Reworking a minibinder against YjaB

The target is YjaB, a putative N-acetyltransferase from Gammaproteobacteria. Its site combines helices, strands and loops, and the 79-residue starting binder meets it with an N-terminal loop and two helices.

Target sequence: MTLNLALALRAETQMIRVMREQDLDSAVAIWLTASIKAHSFVAEEFWQSQQQNMRDVYLPHSESWVYEDNGHILGFISYYEGSIPAIFVDPQSQSNGIGTQLLDTVKNQYEQLTLTVYAENEKTHQFYLRHGFSDVGKCICEHTGQKQLEMRWIRA

Starting binder: MDSFRFFSKEEIYRVLLREFREEVRELKKQGNEEKIPEVKRYYQGLFELNLIGYKEKNKKVIFKNPEDIERFLERLVRQ

Here is the predicted structure of the unmutated complex.
Amino acid sequence: MTLNLALALRAETQMIRVMREQDLDSAVAIWLTASIKAHSFVAEEFWQSQQQNMRDVYLPHSESWVYEDNGHILGFISYYEGSIPAIFVDPQSQSNGIGTQLLDTVKNQYEQLTLTVYAENEKTHQFYLRHGFSDVGKCICEHTGQKQLEMRWIRA
Amino acid sequence: MDSFRFFSKEEIYRVLLREFREEVRELKKQGNEEKIPEVKRYYQGLFELNLIGYKEKNKKVIFKNPEDIERFLERLVRQ
């Protein structure tokens, strides 16, 4: 293995790191943009109204990791008490395996994970199915009134 | 790739309560009790944003209005 290839592999495997306080504004921006785009069945004003909660409540009280490339945050994942309350990838950076790498970061640390996905978000639901999650229930989101699917992954 | 689950009011209550108690405890330990009012004000805002109408499962805590929250946080400071 040449030195240049070894350096490239090391750089790619270390693009995921723990979220820091200076990442919060970027993470909230990704979350807001992606939520508005992916959840057109919910009013944009609702997502805008939740920015302070995302920045001040959800992210600070979760264990979170970011995917960073050349000083730019391109995605993040959060873990909270057995669940993944948030995973987001910058829409302009999708199809580069970032979501898979973020998900694997959390899966490597835990024996089982749960999450919810809006039933109307078929693309993300299929992503979780492909990555070993199974449907285990249904619920209604109390904040949006929208139907959600409950999913679980258990380490084999 | 976009998945999001809101914390429930109970989850928000638990995390904010734990964080507030710890921050007050640390300030008292450091002899910095003069900073407690600022911390109360900050958490007052977060509690108001998220927990108006919150009723704890055992019903010992009920936040109907900002004044209920203020009294609650003040009691925690005095513990």

Nothing here is tested at the bench: the structures and all effects on binding are computed predictions. Each design is made from the best one so far, the working design, and compared with it.

Q: Binder D2 rests on target A38 and F88, and binder F6 sits among target F46, W47, Q50, Y58, C141 and H143. Do D2->E and F6->L compromise binding?

A: No, predicted binding is about the same, and the starting binder stays. E2 also reaches target A34 and hydrogen-bonds to Q94, while L6 keeps only F46, Y58 and H143. Gains and losses may cancel, or both replacements may be harmless.

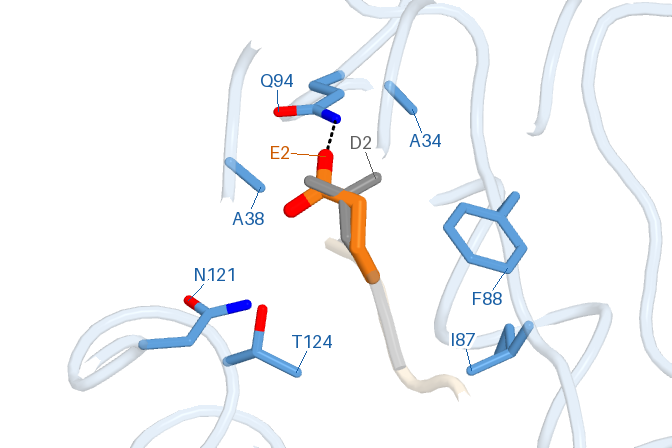
D2->E near target A34, A38, F88 and Q94, with the old side chain gray, the new one orange and target residues blue. Dashes in these pictures mark polar contacts in a single prediction; the discussion ignores those that don't recur across predictions.

Q: Binder S3 pairs backbones with target I87 and hydrogen-bonds to T116 and Y128. My budget only covers improvements, so does S3->G qualify?

A: It doesn't; predicted binding is flat, and serine stays. G3 keeps only the pairing with I87, which suggests that the serine's other bonds add little.

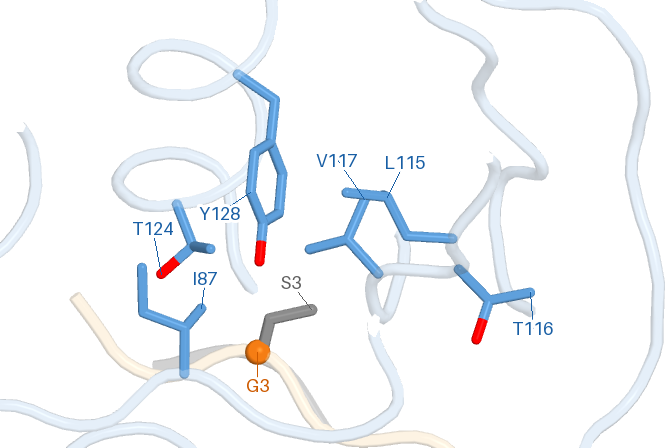
S3->G with target I87, T116 and Y128.

Q: Binder F4 nestles against target W31, M54, Y58 and F88. What does F4->W do to complex formation?

A: It is predicted to have little effect, so F4 stays. W4 keeps those neighbours and adds target A86 and a backbone bond to T116. This hydrophobic pocket seems to accept a larger ring without rewarding it.

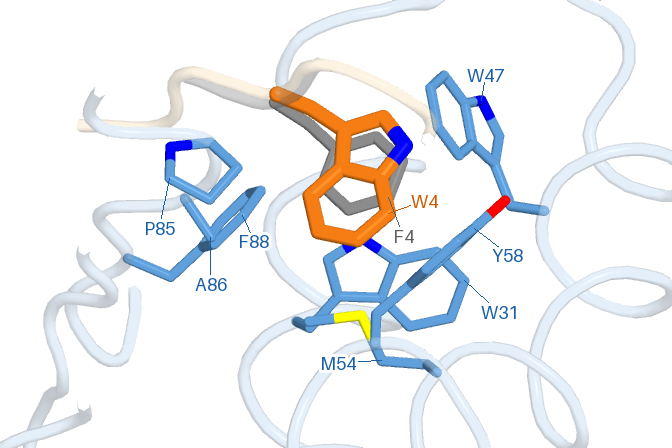
F4->W among target W31, M54, Y58, A86 and F88.

Q: Binder E23 and K29 have no lasting contact with the target, while L49 lies against target Q52 and N53. Do E23->I, K29->E and L49->M weaken or strengthen the association?

A: They are predicted to strengthen it, and all three enter the working design. M49 has the same partners as the leucine, and I23 and E29 stay clear of the target. The contacts neither explain the gain nor say which replacement supplies it.

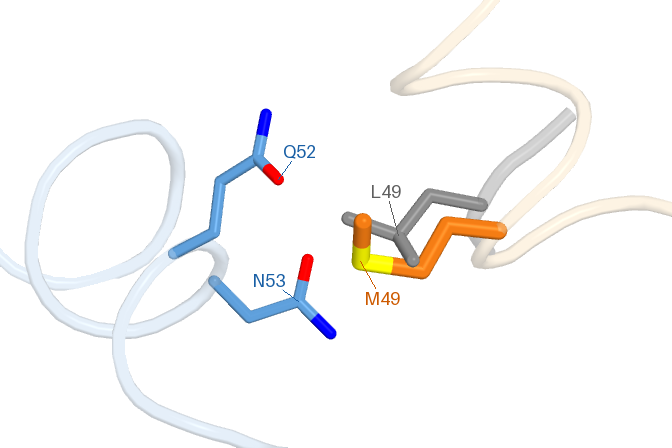
L49->M beside target Q52 and N53.

Q: Binder R5 pairs backbones with target P85, binder E19 hydrogen-bonds to target H61, and binder M49 meets target Q52 and N53. How does a design with R5->E, E19->W and M49->W stack up?

A: Behind the working design in predicted binding, so it is dropped. E5 keeps the pairing and W19 still bonds to H61, but W49 only grazes target S49 and N53. Poorer packing there may contribute, as may a new negative charge on a face that includes target E81.

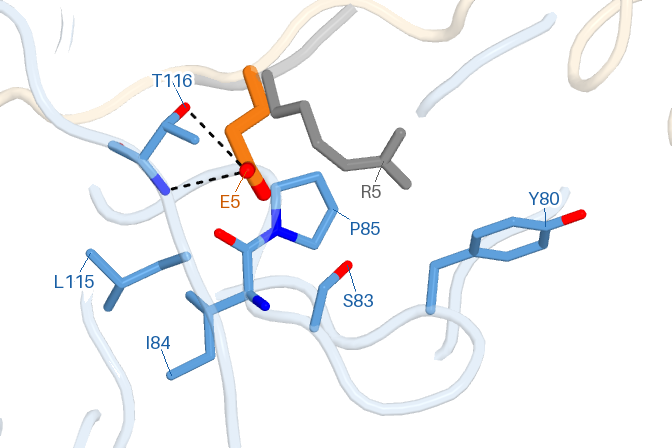
R5->E near target Y80, S83 and P85.

Q: Binder F4 and F6 sit against the target's aromatic residues, and binder E11 rests on target Y80, near the like-charged E81. Could you tell me whether F4->M, F6->L and E11->K gain or lose affinity?

A: They lose predicted affinity and are set aside. M4 and K11 keep their predecessors' packing partners, but L6 gives up target Q50 and C141. Losing both rings may outweigh any relief from charge repulsion.

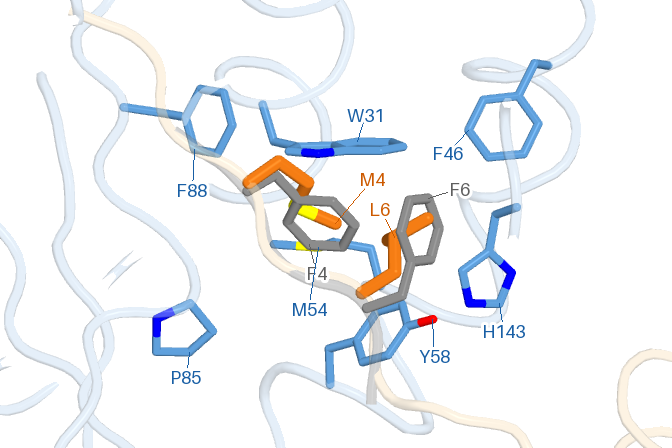
F4->M and F6->L with target W31, F46, M54, Y58, F88 and H143.

Q: In the binder's second helix, Y42 hydrogen-bonds to target D56, L46 brushes target Q52, D56 and V57, and N50 bonds to target N53. Do Y42->R, L46->Q and N50->P compromise binding?

A: Yes, predicted binding is badly compromised, and none is kept. No reliable bound arrangement emerges, so there are no new contacts to read. Proline lacks the backbone NH a helix needs, making it a suspect, though the other replacements could share the blame.

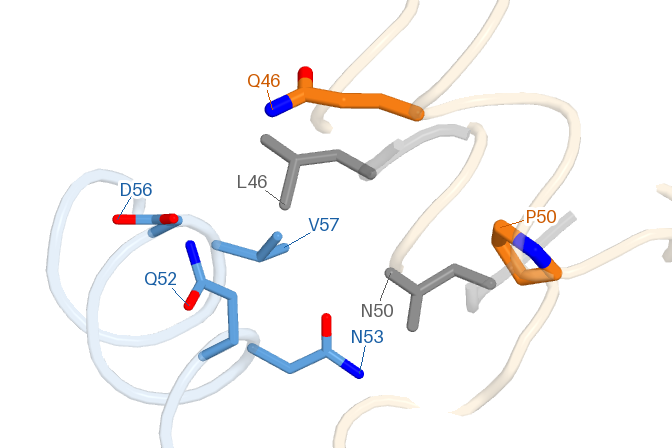
L46->Q and N50->P near target Q52, N53, D56 and V57.

Q: Binder M1 lies against target I87, V89 and F127, binder F6 against the patch around target F46, and binder L46 at the edge of the interface. On an improvements-only budget, do M1->L, F6->L and L46->I qualify?

A: They don't; predicted binding goes down, and the working design stands. L1 adds target G99 and T124, but L6 loses C141 and I46 only skims V57. Thinner packing at those two positions may be the cost.

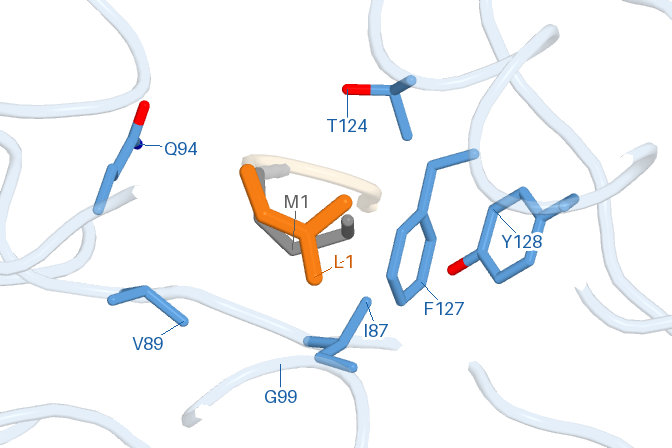
M1->L among target I87, V89, G99, T124 and F127.

Q: Binder E19, in the first helix, hydrogen-bonds to target H61. What outcome do you expect for complex formation with E19->S?

A: It is predicted to be strongly favoured, and S19 joins the working design. Serine keeps the bond to H61, and as the sole replacement it earns the credit. The contacts offer no clear reason, but a short, neutral side chain may make this bond at less cost in lost flexibility and displaced water.

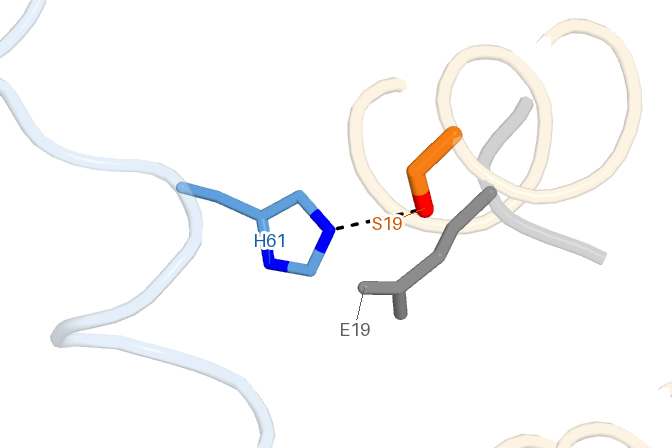
E19->S beside target H61.

Q: Binder F4 occupies the pocket by target W31 and F88, while binder R5 hydrogen-bonds to target S83 and pairs with P85. Do F4->M and R5->F weaken or strengthen the association?

A: They are predicted to weaken it and are not carried forward. M4 moves to target W47 and Y118, while F5 takes over M54, Y58 and A86. The new ring seems to compete for its neighbour's place, disturbing the loop, and binder M1 loses its backbone pairing with target V89.

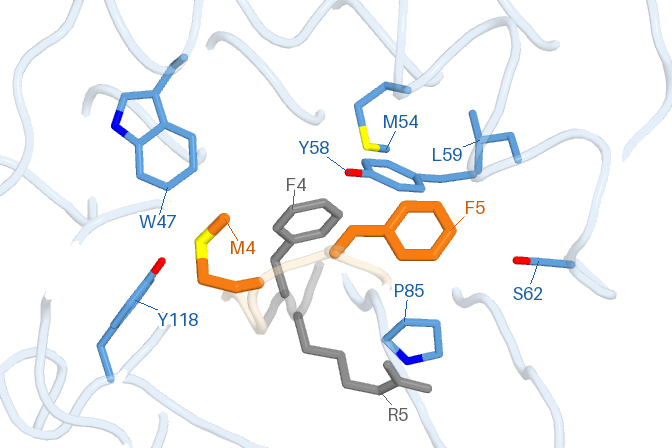
F4->M and R5->F with target W47, M54, Y58, P85 and Y118.

Q: Binder S3 bonds to target I87, T116 and Y128, whereas binder Q44 has no persistent target contact. How do S3->V and Q44->L stack up against the working design?

A: Ahead of it in predicted binding, so both are adopted. V3 keeps the I87 pairing and lies against Y128 without the serine's other bonds. Valine favours an extended backbone, which may suit pairing with a strand. L44 stays off the target but could stabilise its own helix, so the credit cannot be divided.

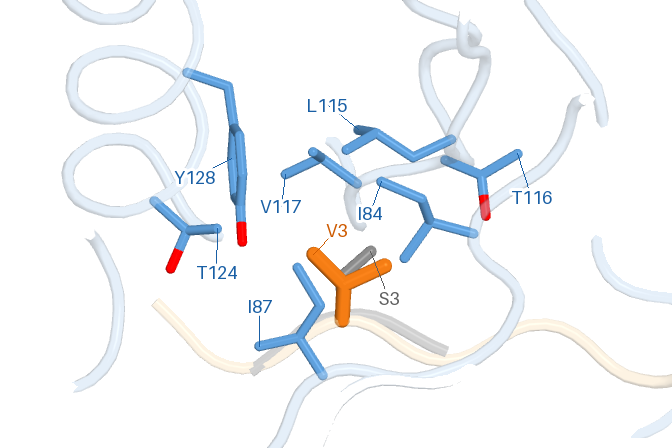
S3->V with target I87, T116 and Y128.

Q: Binder R5 holds target S83 and P85, binder F6 covers target F46 and H143, and binder F7 meets target Y58, Y80 and P85. I'd be grateful to know: do R5->K, F6->W and F7->M gain or lose affinity?

A: They lose a great deal of predicted affinity and are discarded. K5 leaves P85 for a salt bridge with target E142, W6 moves toward M54, Y80 and P85, and M7 lies by Y58, H61 and Y80. The loop appears to slip out of register, and its new contacts do not compensate.

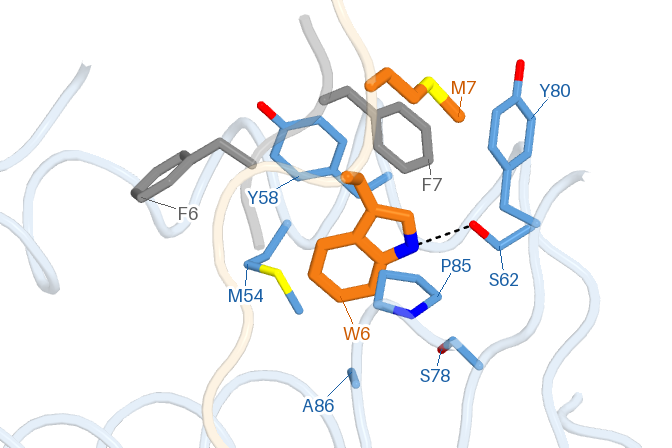
F6->W and F7->M with target M54, Y58, S62, Y80 and P85.

Q: Binder V3 pairs with target I87, binder E11 rests on target Y80, and binder L16 on target V57. Do V3->I, E11->Q and L16->V compromise binding?

A: Yes, severely in the prediction, so the working design holds. The binder shifts: I3 touches I87 and T124 but loses the backbone pairing, Q11 bonds to target S83, and V16 hardly reaches V57. Isoleucine may be too bulky here, though no design tests it alone.

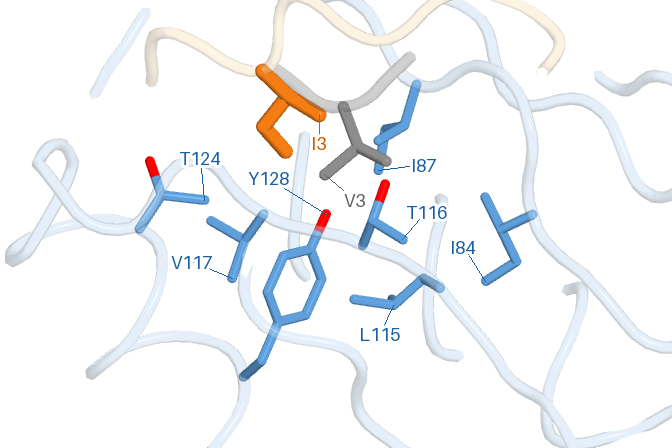
V3->I near target I87, T124 and Y128.

Q: Binder F6 spans target F46, W47, Q50, Y58, C141 and H143, and binder E11 leans on target Y80. If I can only pay for improvements, do F6->L and E11->Q qualify?

A: They don't; predicted binding falls steeply, and both are dropped. Q11 keeps Y80, but L6 loses W47, Q50 and C141, and binder R5 lets go of S83 and P85. Leucine may underfill the patch. Yet it is tolerated alongside D2->E, so the context or the loss of E11 probably matters too.

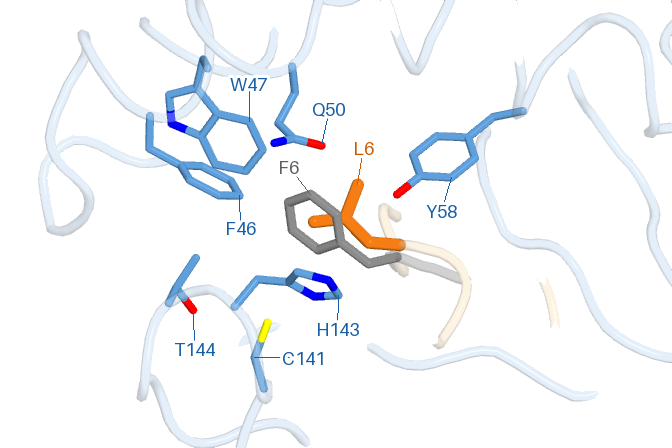
F6->L among target F46, W47, Q50, Y58, C141 and H143.

Q: Binder F7 sits against target Y58, Y80 and P85, and binder E11 shares Y80. What do F7->V and E11->G do to complex formation?

A: It is predicted to be strongly disfavoured, and neither is kept. The binder finds no dependable placement. Both side chains shrink, plausibly stripping the cover from Y80, and glycine may also loosen the first helix.

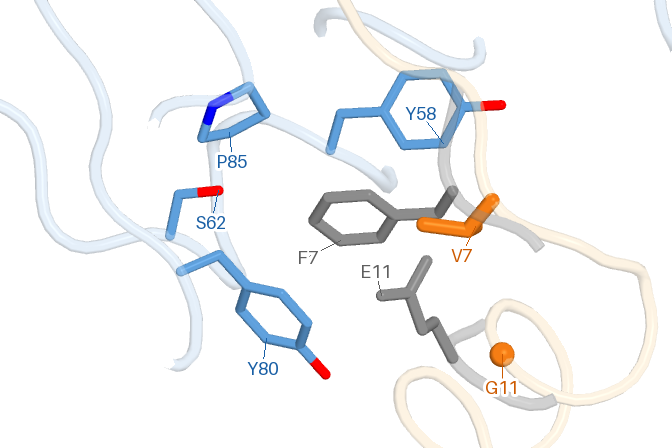
F7->V and E11->G near target Y58, Y80 and P85.

Q: Binder M1 tucks against target I87, V89, G99 and F127, and binder F6 against the patch around target F46. Do M1->H and F6->M weaken or strengthen the association?

A: They are predicted to weaken it, leaving the working design unchanged. H1 keeps only F127 and a backbone bond to target Y128, while M6 loses W47 and C141. Reduced hydrophobic packing at either position could be responsible.

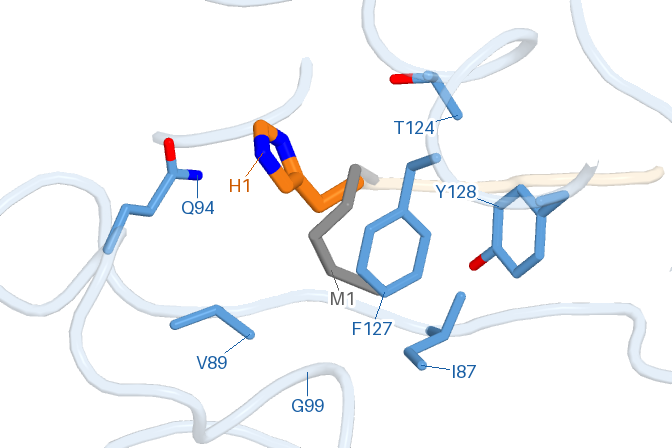
M1->H with target I87, V89, G99, F127 and Y128.

The best design overall carries S3->V, E19->S, E23->I, K29->E, Q44->L and L49->M. It is predicted to bind far better than the start, with a confidently modelled interface.

Final binder: MDVFRFFSKEEIYRVLLRSFREIVRELKEQGNEEKIPEVKRYYLGLFEMNLIGYKEKNKKVIFKNPEDIERFLERLVRQ

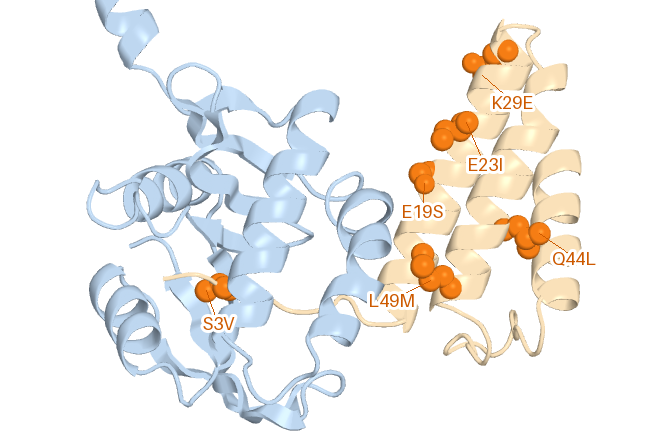
The final complex, with the target pale blue, the binder pale orange and side chains that differ from the start as orange spheres.

The predictions favour an extended binder loop that pairs with target I87 and P85 and presents hydrophobic side chains. That means methionine at binder position 1 by target F127, valine at 3 by target Y128, and arginine at 5 by target S83. Binder position 4 takes phenylalanine or tryptophan against target W31 and F88, while phenylalanines at 6 and 7 cover the patches around target F46 and Y80.

On the binder's helices, the clearest preference is serine at 19 facing target H61. The favoured design also keeps E11 on target Y80, R14 salt-bridged to target E81, L16 on target V57, and Y42, M49 and N50 along target Q52, N53 and D56.

The predictions argue against trading away the loop's rings, changes that shift its register, and proline or glycine at the helical contacts, although these warnings all come from combined replacements. Extra contacts alone do not ensure better predicted binding.